We start with a nanobody whose three CDR loops rest against the β-strands of its target, UPF0235 protein SAMN02745702_02688 from Desulfovibrionaceae.

The target sequence is: MPLPEYAKQHDSEHWTLDVWVQPGAKKSQVEGLHDGCLKIRLMAPAVENKANKALVAFIAKELSLKKNKVQIFRGEKNRRKTVMVEAGAEPSWPV

The starting nanobody is: QVQLQESGGGLEQPGGSLRLSCATSGVIDGILRIGWYRQAPGKQRELVATFIILSNIKYADFVEGRFTISRDNAKNTVYLQMNGLRPEDTAVYYCHASILDEETNDLKDYWGQGTQVTVSS

Modelled complex:
């Protein structure tokens, strides 16, 4: 099956997700797509380190991965981020 | 632009040691893999050791615990410590990186020019 627009596979264990992150939400949730990115609202203050940690934890939970298998690859200071995940099989994509 | 510059090669005796260095052009984000390949005369280029993102390391079987890859992120440098050198380790050693293109997120491979390691027989 083709990958979602926001996801790419780079080898047997590594995928990236392009995400659009909006901090300061009442609840963390996936909100569909934004410009080809997975749009995520985060229940976290708009403080760079806290929002980034919340994003990693949220994605790990959504994909059923341990936190140490998820890393922000690019855009740590931007709303548009590239997140790398390591998994033994293709993750279940939320949309 | 990504540039990789190797150093530390040379001539050594069997059982000796060398430390190879690979300086990067200061690009530290987007790297999926960074490490070392080698090519002996008449042979194809082969993996020696590489970091893979999330602190994974892979060594080729022929390394047999003799080589150690390490990195210094403050200096943007990757090292290969080579101990217990053998004549069959004679080769040009290349630094290699696989890096996501910022616009497409496709992987691109980057290679240094290589550094010669020669182990006398």
């Amino acid at each position: 099956m083709p990958l979602p627009e926001y996801a790419k596979q780079h080898d047997s264990e590594h995928w990236t997700l392009d995400v659009w992150v909006q901090p300061g939400a009442k609840k963390s949730q996936v909100e569909g797509l934004h410009d080809g990115c997975l749009k995520i609202r985060l229940m976290a203050p708009a403080v760079e380190n806290k929002a980034n940690k919340a994003l990693v934890a949220f994605i790990a939970k959504e994909l059923s991965l341990k936190k140490n298998k998820v890393q922000i690859f690019r855009g740590e200071k931007n709303r548009r981020k590239t997140v790398m995940v390591e998994a033994g099989a293709e993750p279940s994509w939320p949309v | 632009q990504v540039q990789l510059q190797e150093s530390g090669g040379g001539l050594e005796q069997p059982g000796g040691s060398l430390r190879l260095s690979c300086a990067t052009s200061g690009v530290i984000d987007g790297i999926l893999r960074i490490g070392w390949y080698r090519q002996a005369p008449g042979k194809q280029r082969e993996l020696v050791a590489t970091f893979i993102i999330l602190s994974n390391i892979k060594y080729a079987d022929f390394v047999e615990g003799r080589f150690t890859i390490s990195r210094d992120n403050a200096k943007n440098t990757v090292y290969l410590q080579m101990n217990g050198l053998r004549p069959e380790d004679t080769a040009v050693y290349y630094c290699h990186a696989s890096i996501l293109d910022e616009e497409t997120n496709d992987l691109k491979d980057y290679w240094g020019q290589g550094t010669q390691v020669t182990v006398s027989s």

Numbering runs sequentially along each chain, with no antibody scheme. Every structure here is a model, and every statement about binding is a prediction drawn from the modeled interface, with nothing measured.

CDR1 and CDR2 lay hydrophobic side chains on the target's His14, Phe73 and Met84, while CDR3 reaches its His10 and Arg74. Salt bridges join binder Arg33 to target Asp11, and binder Asp106 to target Lys8. Each mutant is made from, and compared with, the best design so far, which I call the template.

We begin with Leu32Pro and Leu107Tyr. Leu32, in CDR1, rests on the target's His14 and Met84, and Leu107, in CDR3, on its His10. Predicted affinity decreases sharply, and the model cannot place the binder reliably. Proline may distort CDR1, but either substitution could be responsible.

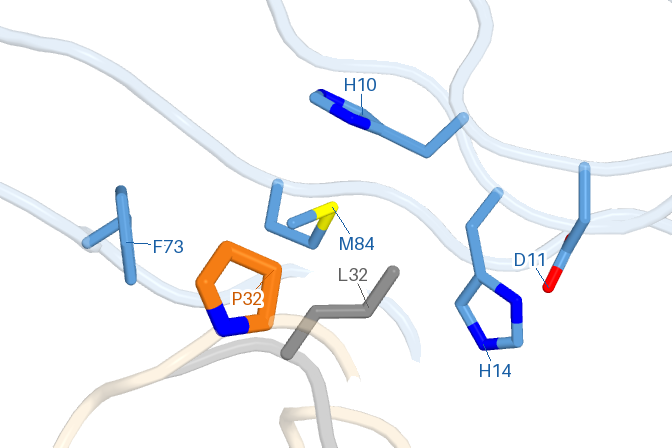
Leu32Pro near target His14 and Met84, with the old side chain gray, the new one orange and target residues blue. The close-ups each come from a single predicted structure, whose polar contacts are dashed; a bond that most other predictions lack is treated as absent in the text.

Asp29Ile replaces a CDR1 acid lying against the target's Arg74. Predicted affinity is essentially unchanged, so the template stays. Isoleucine only grazes the arginine, suggesting that the original contact contributes little.

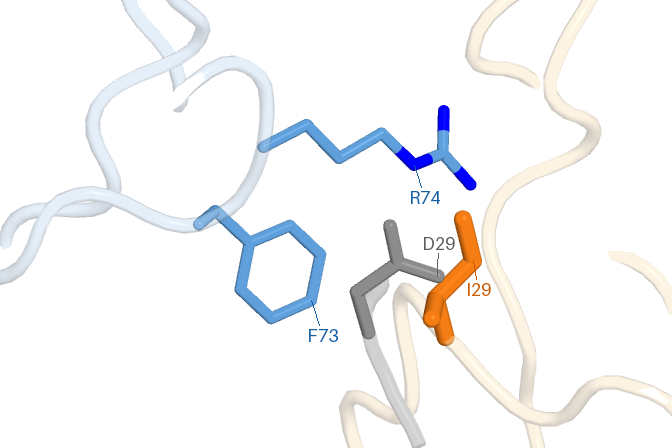
Asp29Ile beside target Phe73 and Arg74.

In CDR2, Leu54Asn changes a residue that leans on the target's Lys69, Gln71 and Glu86. Predicted affinity increases, and this becomes the template. Asparagine meets target Asn68 and hydrogen-bonds to its backbone. Elsewhere, binder Asp29 forms a salt bridge with target Arg74, and binder Leu100 reaches target Met84. Removing leucine may let the whole interface settle better.

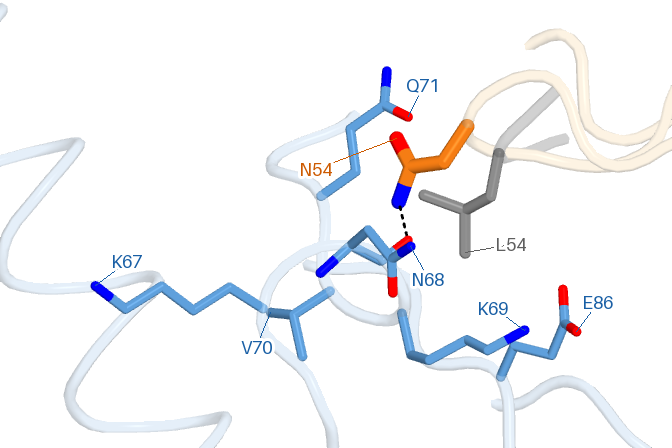
Leu54Asn among target Asn68, Lys69, Gln71 and Glu86.

Now take Leu32Ile, Arg33Tyr and Ile52Ser together. Leu32 sits on the target's His14 and Met84, Arg33 pairs with its Asp11, and Ile52 just brushes its His14 and Glu86. The decrease in predicted affinity is large, and no convincing complex emerges. Tyrosine cannot supply the salt bridge, a plausible cost that we cannot separate from the other changes.

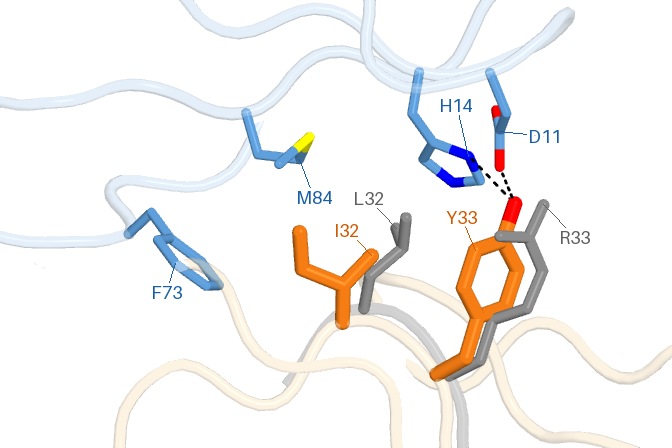
Leu32Ile and Arg33Tyr near target Asp11, His14 and Met84.

Leu100Phe and Leu107Val both fall in CDR3. Leu100 contacts the target's His10, Phe73 and Met84 and makes a backbone hydrogen bond to its Arg74, while Leu107 also touches His10. Predicted affinity decreases steeply, with the binder's position left uncertain. A ring at 100 might crowd the site, or valine might fall short.

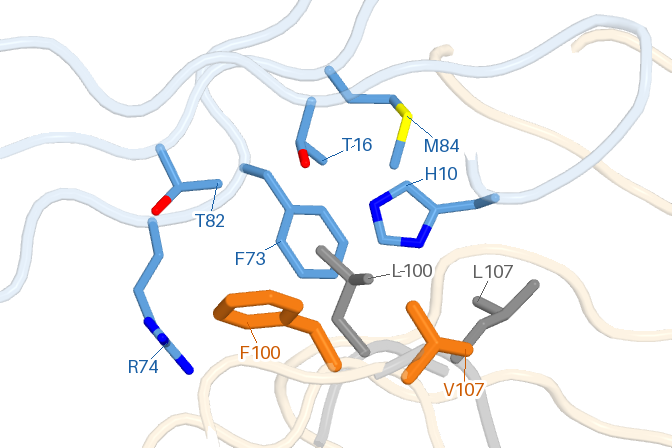
Leu100Phe and Leu107Val near target His10, Phe73 and Met84.

Leu107Phe alone puts a ring where leucine meets the target's His10. This brings a large decrease in predicted affinity, and no dependable docking. Without contacts to inspect, I can only infer that the loop, as it stands, accommodates the ring poorly.

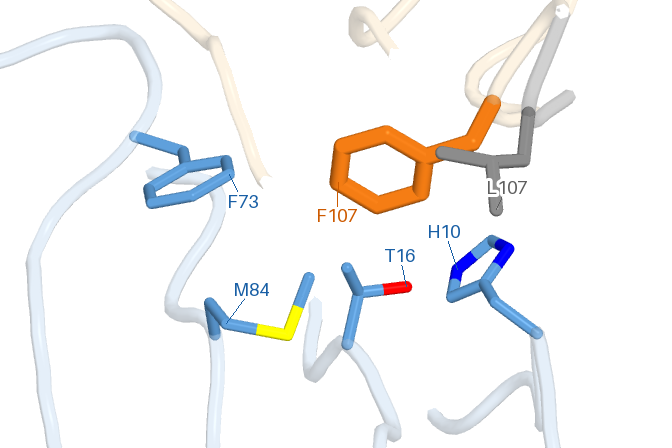
Leu107Phe near target His10, Phe73 and Met84.

The next mutant combines Leu32Tyr, at the contact with target His14 and Met84, and Asn105Thr, where the CDR3 amide hydrogen-bonds to target Arg74 and Thr82. Predicted affinity decreases greatly, and the model finds no settled arrangement. Tyrosine may be too bulky, or threonine too short to keep those bonds.

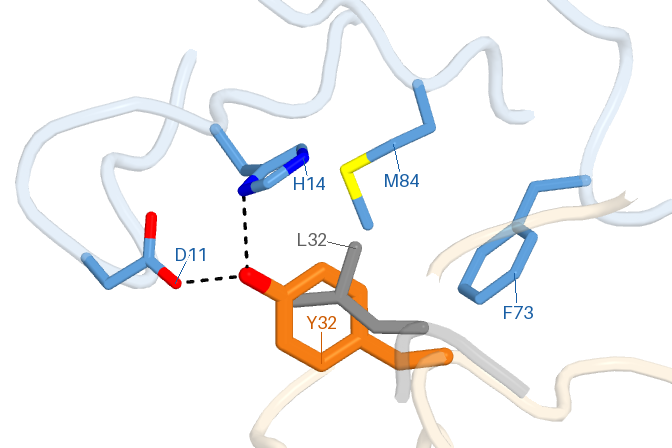
Leu32Tyr near target His14, Phe73 and Met84.

Consider Asp29Ser with Ile53Trp. Asp29 has its salt bridge to the target's Arg74, and Ile53, in CDR2, covers its Gln71, Phe73, Met84 and Glu86. Here predicted affinity increases, and both substitutions enter the template. Tryptophan keeps those contacts, spreads to the target's His14, Lys69, Val70 and Val85, and hydrogen-bonds to its Gln71. Ser29 hydrogen-bonds to target Arg74 through backbone and side chain, though binder Asn105 loses its bond there. The broad indole seems well suited to this surface, but this mutant cannot divide the credit.

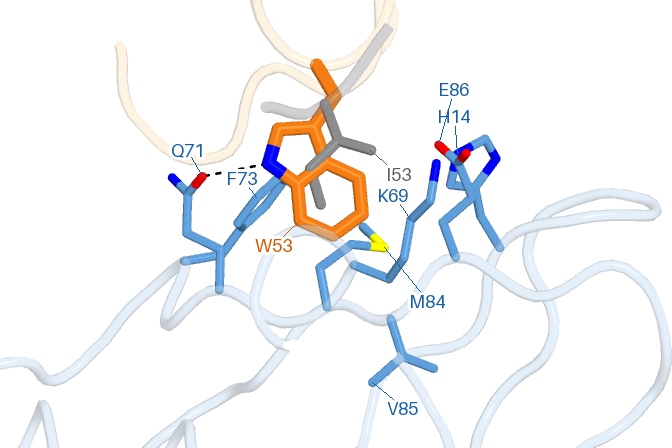
Ile53Trp among target His14, Gln71, Phe73, Met84 and Glu86.

Leu100Ile moves a branch point in a side chain now touching the target's His10, Thr16, Phe73 and Met84. Predicted affinity decreases, so leucine stays. Isoleucine keeps the backbone bond to target Arg74 but loses Thr16 and Met84, and binder Ser29 also lets go of that arginine. Shape apparently matters even at equal size.

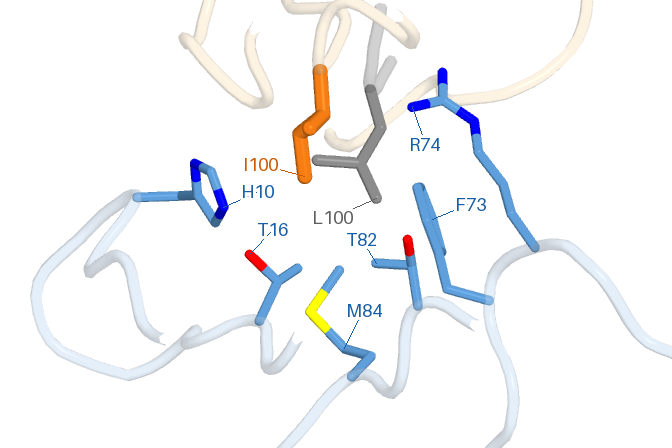
Leu100Ile near target Thr16, Phe73 and Met84.

Asn54Val revisits CDR2, where the asparagine has no lasting target contact in the current template. We see a large increase in predicted affinity, and valine is carried forward. It nestles against the target's Asn68, Lys69 and Glu86, with a backbone hydrogen bond to Glu86. Neighboring binder Trp53 gains a backbone bond to target His14, and binder Leu100 reaches target Thr82. Since leucine was also hydrophobic, valine's compact shape is the likelier advantage.

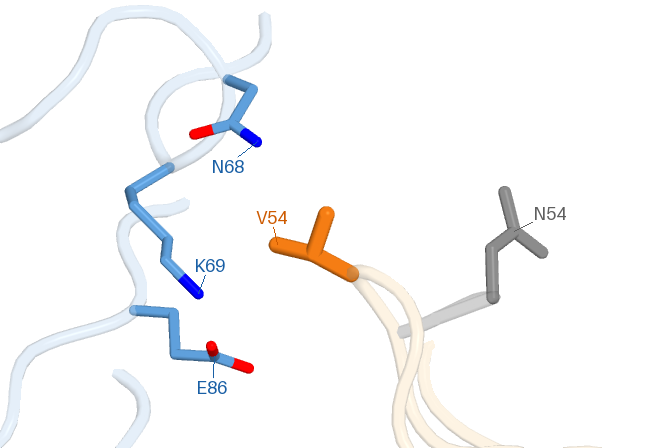
Asn54Val beside target Asn68, Lys69 and Glu86, with the old binder laid onto the new pose.

Trp53Val shrinks the side chain stretching from the target's His14 across Phe73 and Met84 to Glu86. Predicted affinity decreases sharply. Valine touches only target Phe73, the hydrogen bonds to His14 and Gln71 disappear, and binder Val54 no longer presses on target Glu86. This single substitution supports reading tryptophan as an anchor.

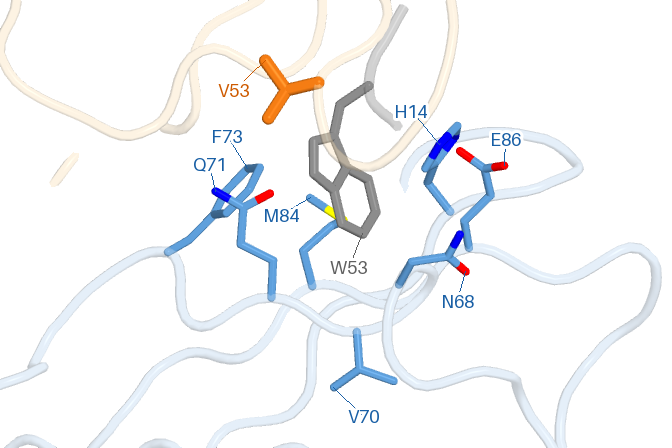
Trp53Val near target His14, Gln71, Phe73 and Met84.

Back in CDR3 come Ile99Arg and Asn105Gln. Ile99 skims the target's Arg74, and Asn105 now hydrogen-bonds to its Asp18 and Thr82. The result is a steep decrease in predicted affinity, without a credible bound position. The new arginine might repel the target's, or the longer amide might overshoot its partners.

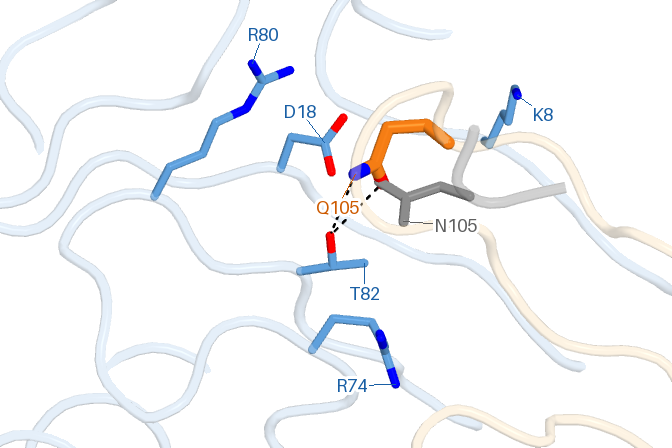
Asn105Gln near target Asp18, Arg74 and Thr82.

Another mutant carries Asn56Ser, Thr104Ser and Lys108Gln. Asn56, in CDR2, hydrogen-bonds to the target's Glu86, Thr104 makes a backbone bond to its Lys8, and Lys108 has no regular partner. Predicted affinity decreases substantially. Ser104 preserves the backbone bond and Gln108 stays clear of the target, but Ser56 no longer holds Glu86. That lost bond is a suspect, though untested on its own.

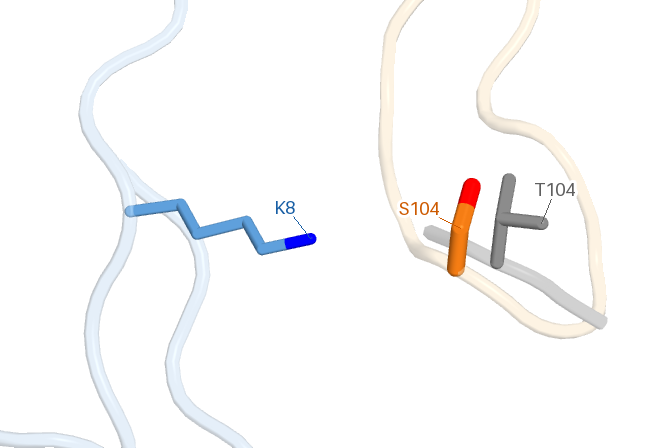
Thr104Ser beside target Lys8.

Next we have Leu100Ile, Asn105Asp and Leu107Lys. Leu100 lies on the target's Thr16, Phe73 and Thr82, Asn105 bonds to its Asp18 and Thr82, and Leu107 touches its His10. Again predicted affinity decreases heavily, and the docking is unresolved. Isoleucine was already unfavorable alone, and the new aspartate could repel target Asp18, while lysine brings charge to a packing position.

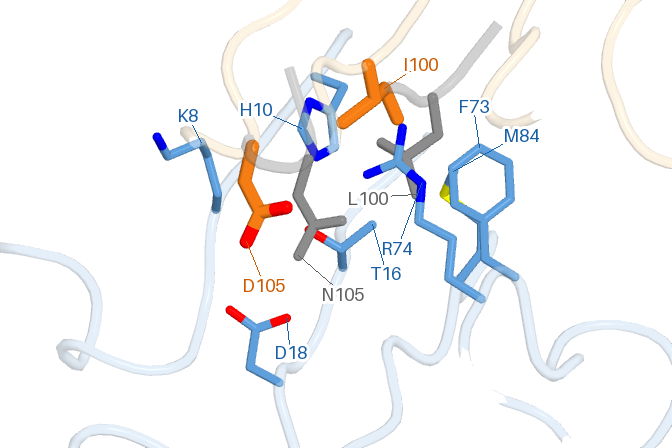
Leu100Ile and Asn105Asp near target Thr16, Asp18 and Phe73.

Leu100Ser and Glu102Leu alter that same leucine and a CDR3 glutamate that forms a salt bridge with the target's Arg74. Predicted affinity shows a large decrease, and no trustworthy placement is found. Losing hydrophobic bulk and a charge pair could each contribute.

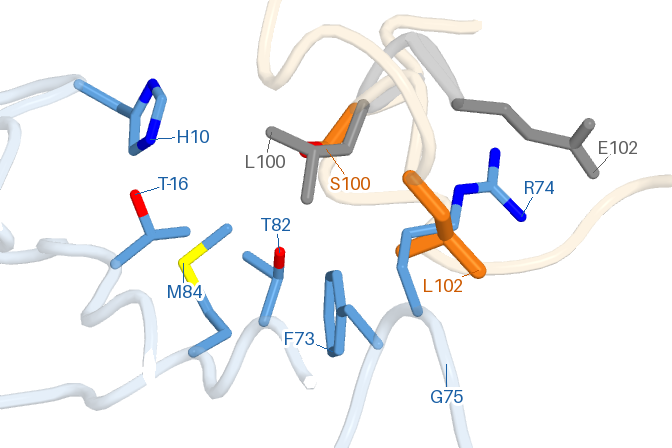
Leu100Ser and Glu102Leu near target Phe73 and Arg74, with the mutant laid onto the template's pose.

Ile52Leu changes a CDR2 residue that only just reaches the target's His14. Predicted affinity decreases. Leucine actually sits more firmly against the histidine, so the contacts do not explain the loss.

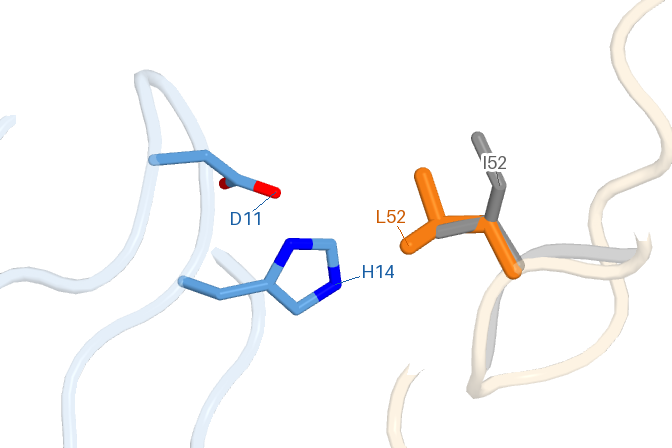
Ile52Leu near target Asp11 and His14.

Trp53Val returns with Asn56Ser, replacing the indole spread around target Phe73 and the amide bonded to target Glu86. The decrease in predicted affinity is large. Valine again retains only Phe73, and serine has no stable partner. Since Trp53Val alone was very costly, we learn little about serine.

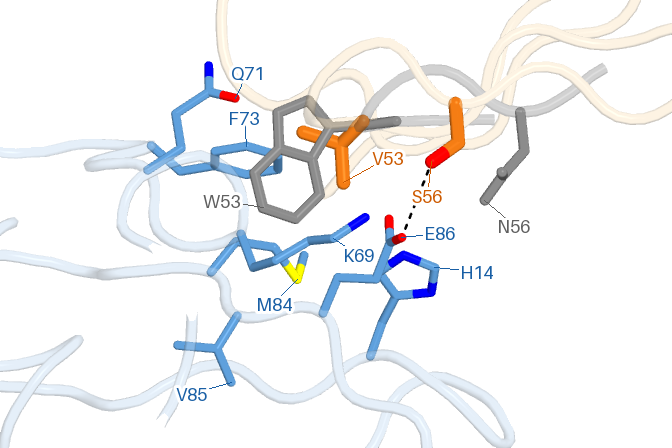
Trp53Val and Asn56Ser near target Phe73, Met84 and Glu86.

Now come Asp101Ser, Thr104Ser and Leu107Phe, all in CDR3. Asp101 has a glancing contact with the target's Arg74, Thr104 makes a backbone bond to its Lys8, and Leu107 rests on its His10. Predicted affinity increases, and all three join the template. Both serines make backbone hydrogen bonds to target Arg74, while binder Ser29 gives up its bonds there. Phe107 extends across the target's His10, Phe73 and Met84. Recall that Leu107Phe alone was strongly unfavorable in an earlier template. The serines or the intervening substitutions may make room for the ring, but none is isolated as the cause.

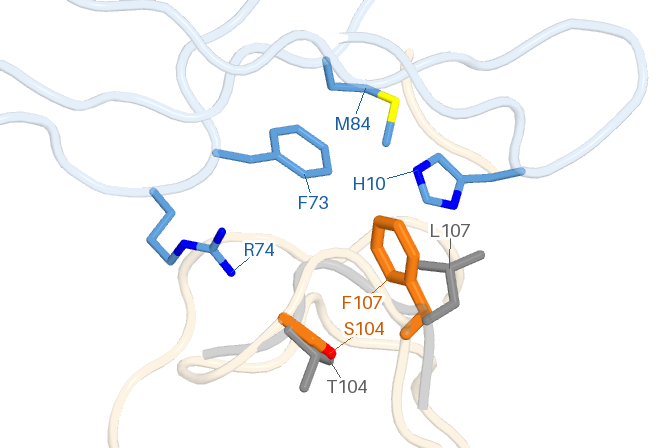
Leu107Phe and Thr104Ser near target His10, Phe73, Arg74 and Met84.

Gly30Glu adds a side chain where CDR1 passes lightly over the target's Phe73. Predicted affinity decreases, and glycine is kept. The glutamate lands near target Glu76, and binder Leu100 loses contact with target Thr82. Repulsion between the acids is a likely reason.

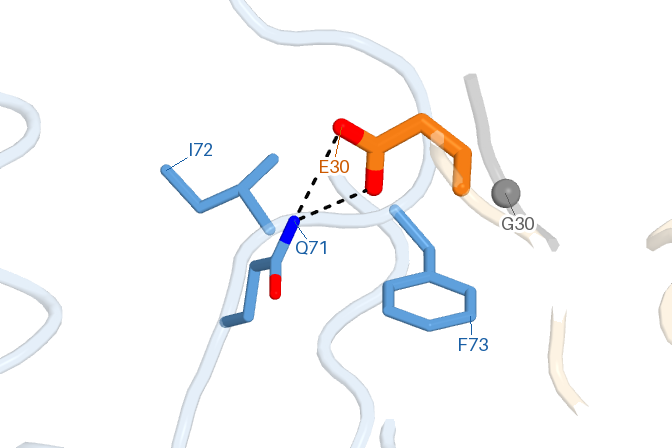
Gly30Glu near target Gln71, Ile72 and Phe73.

The best design overall therefore carries Asp29Ser, Ile53Trp, Leu54Val, Asp101Ser, Thr104Ser and Leu107Phe. Its predicted affinity is far above that of the starting nanobody, and its interface is modeled with confidence.

Its sequence is: QVQLQESGGGLEQPGGSLRLSCATSGVISGILRIGWYRQAPGKQRELVATFIWVSNIKYADFVEGRFTISRDNAKNTVYLQMNGLRPEDTAVYYCHASILSEESNDFKDYWGQGTQVTVSS

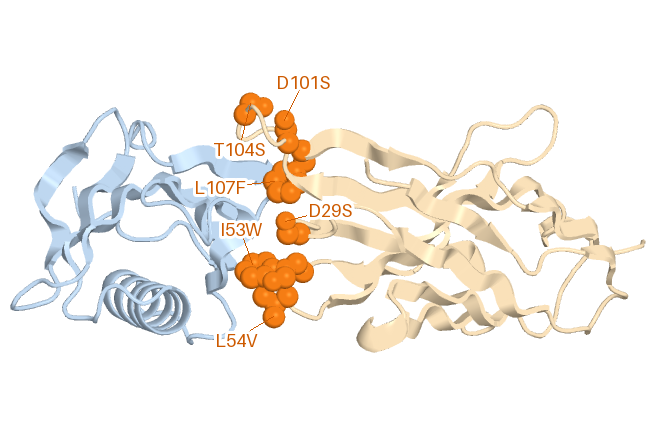
The final complex, with the target pale blue, the binder pale orange and side chains that differ from the start as orange spheres.

So what does this target want? The predictions favor broad hydrophobic cover over its Phe73 and Met84, above all from tryptophan at binder position 53, with a compact valine at 54 beside the target's Asn68, Lys69 and Glu86. In CDR3 they favor leucine at 100, and phenylalanine at 107 in the setting of the final design, where the serines at 101 and 104 make backbone bonds to target Arg74.

Around that core, the best model keeps binder Leu32 on target His14, Arg33 paired with target Asp11, Asn105 bonded to target Asp18 and Arg74, and Asp106 paired with target Lys8, although none of these was tested singly. The predictions argue against a small side chain at binder position 53, an acid at 30 near target Glu76, and even the conservative exchange of leucine and isoleucine at 52 or 100.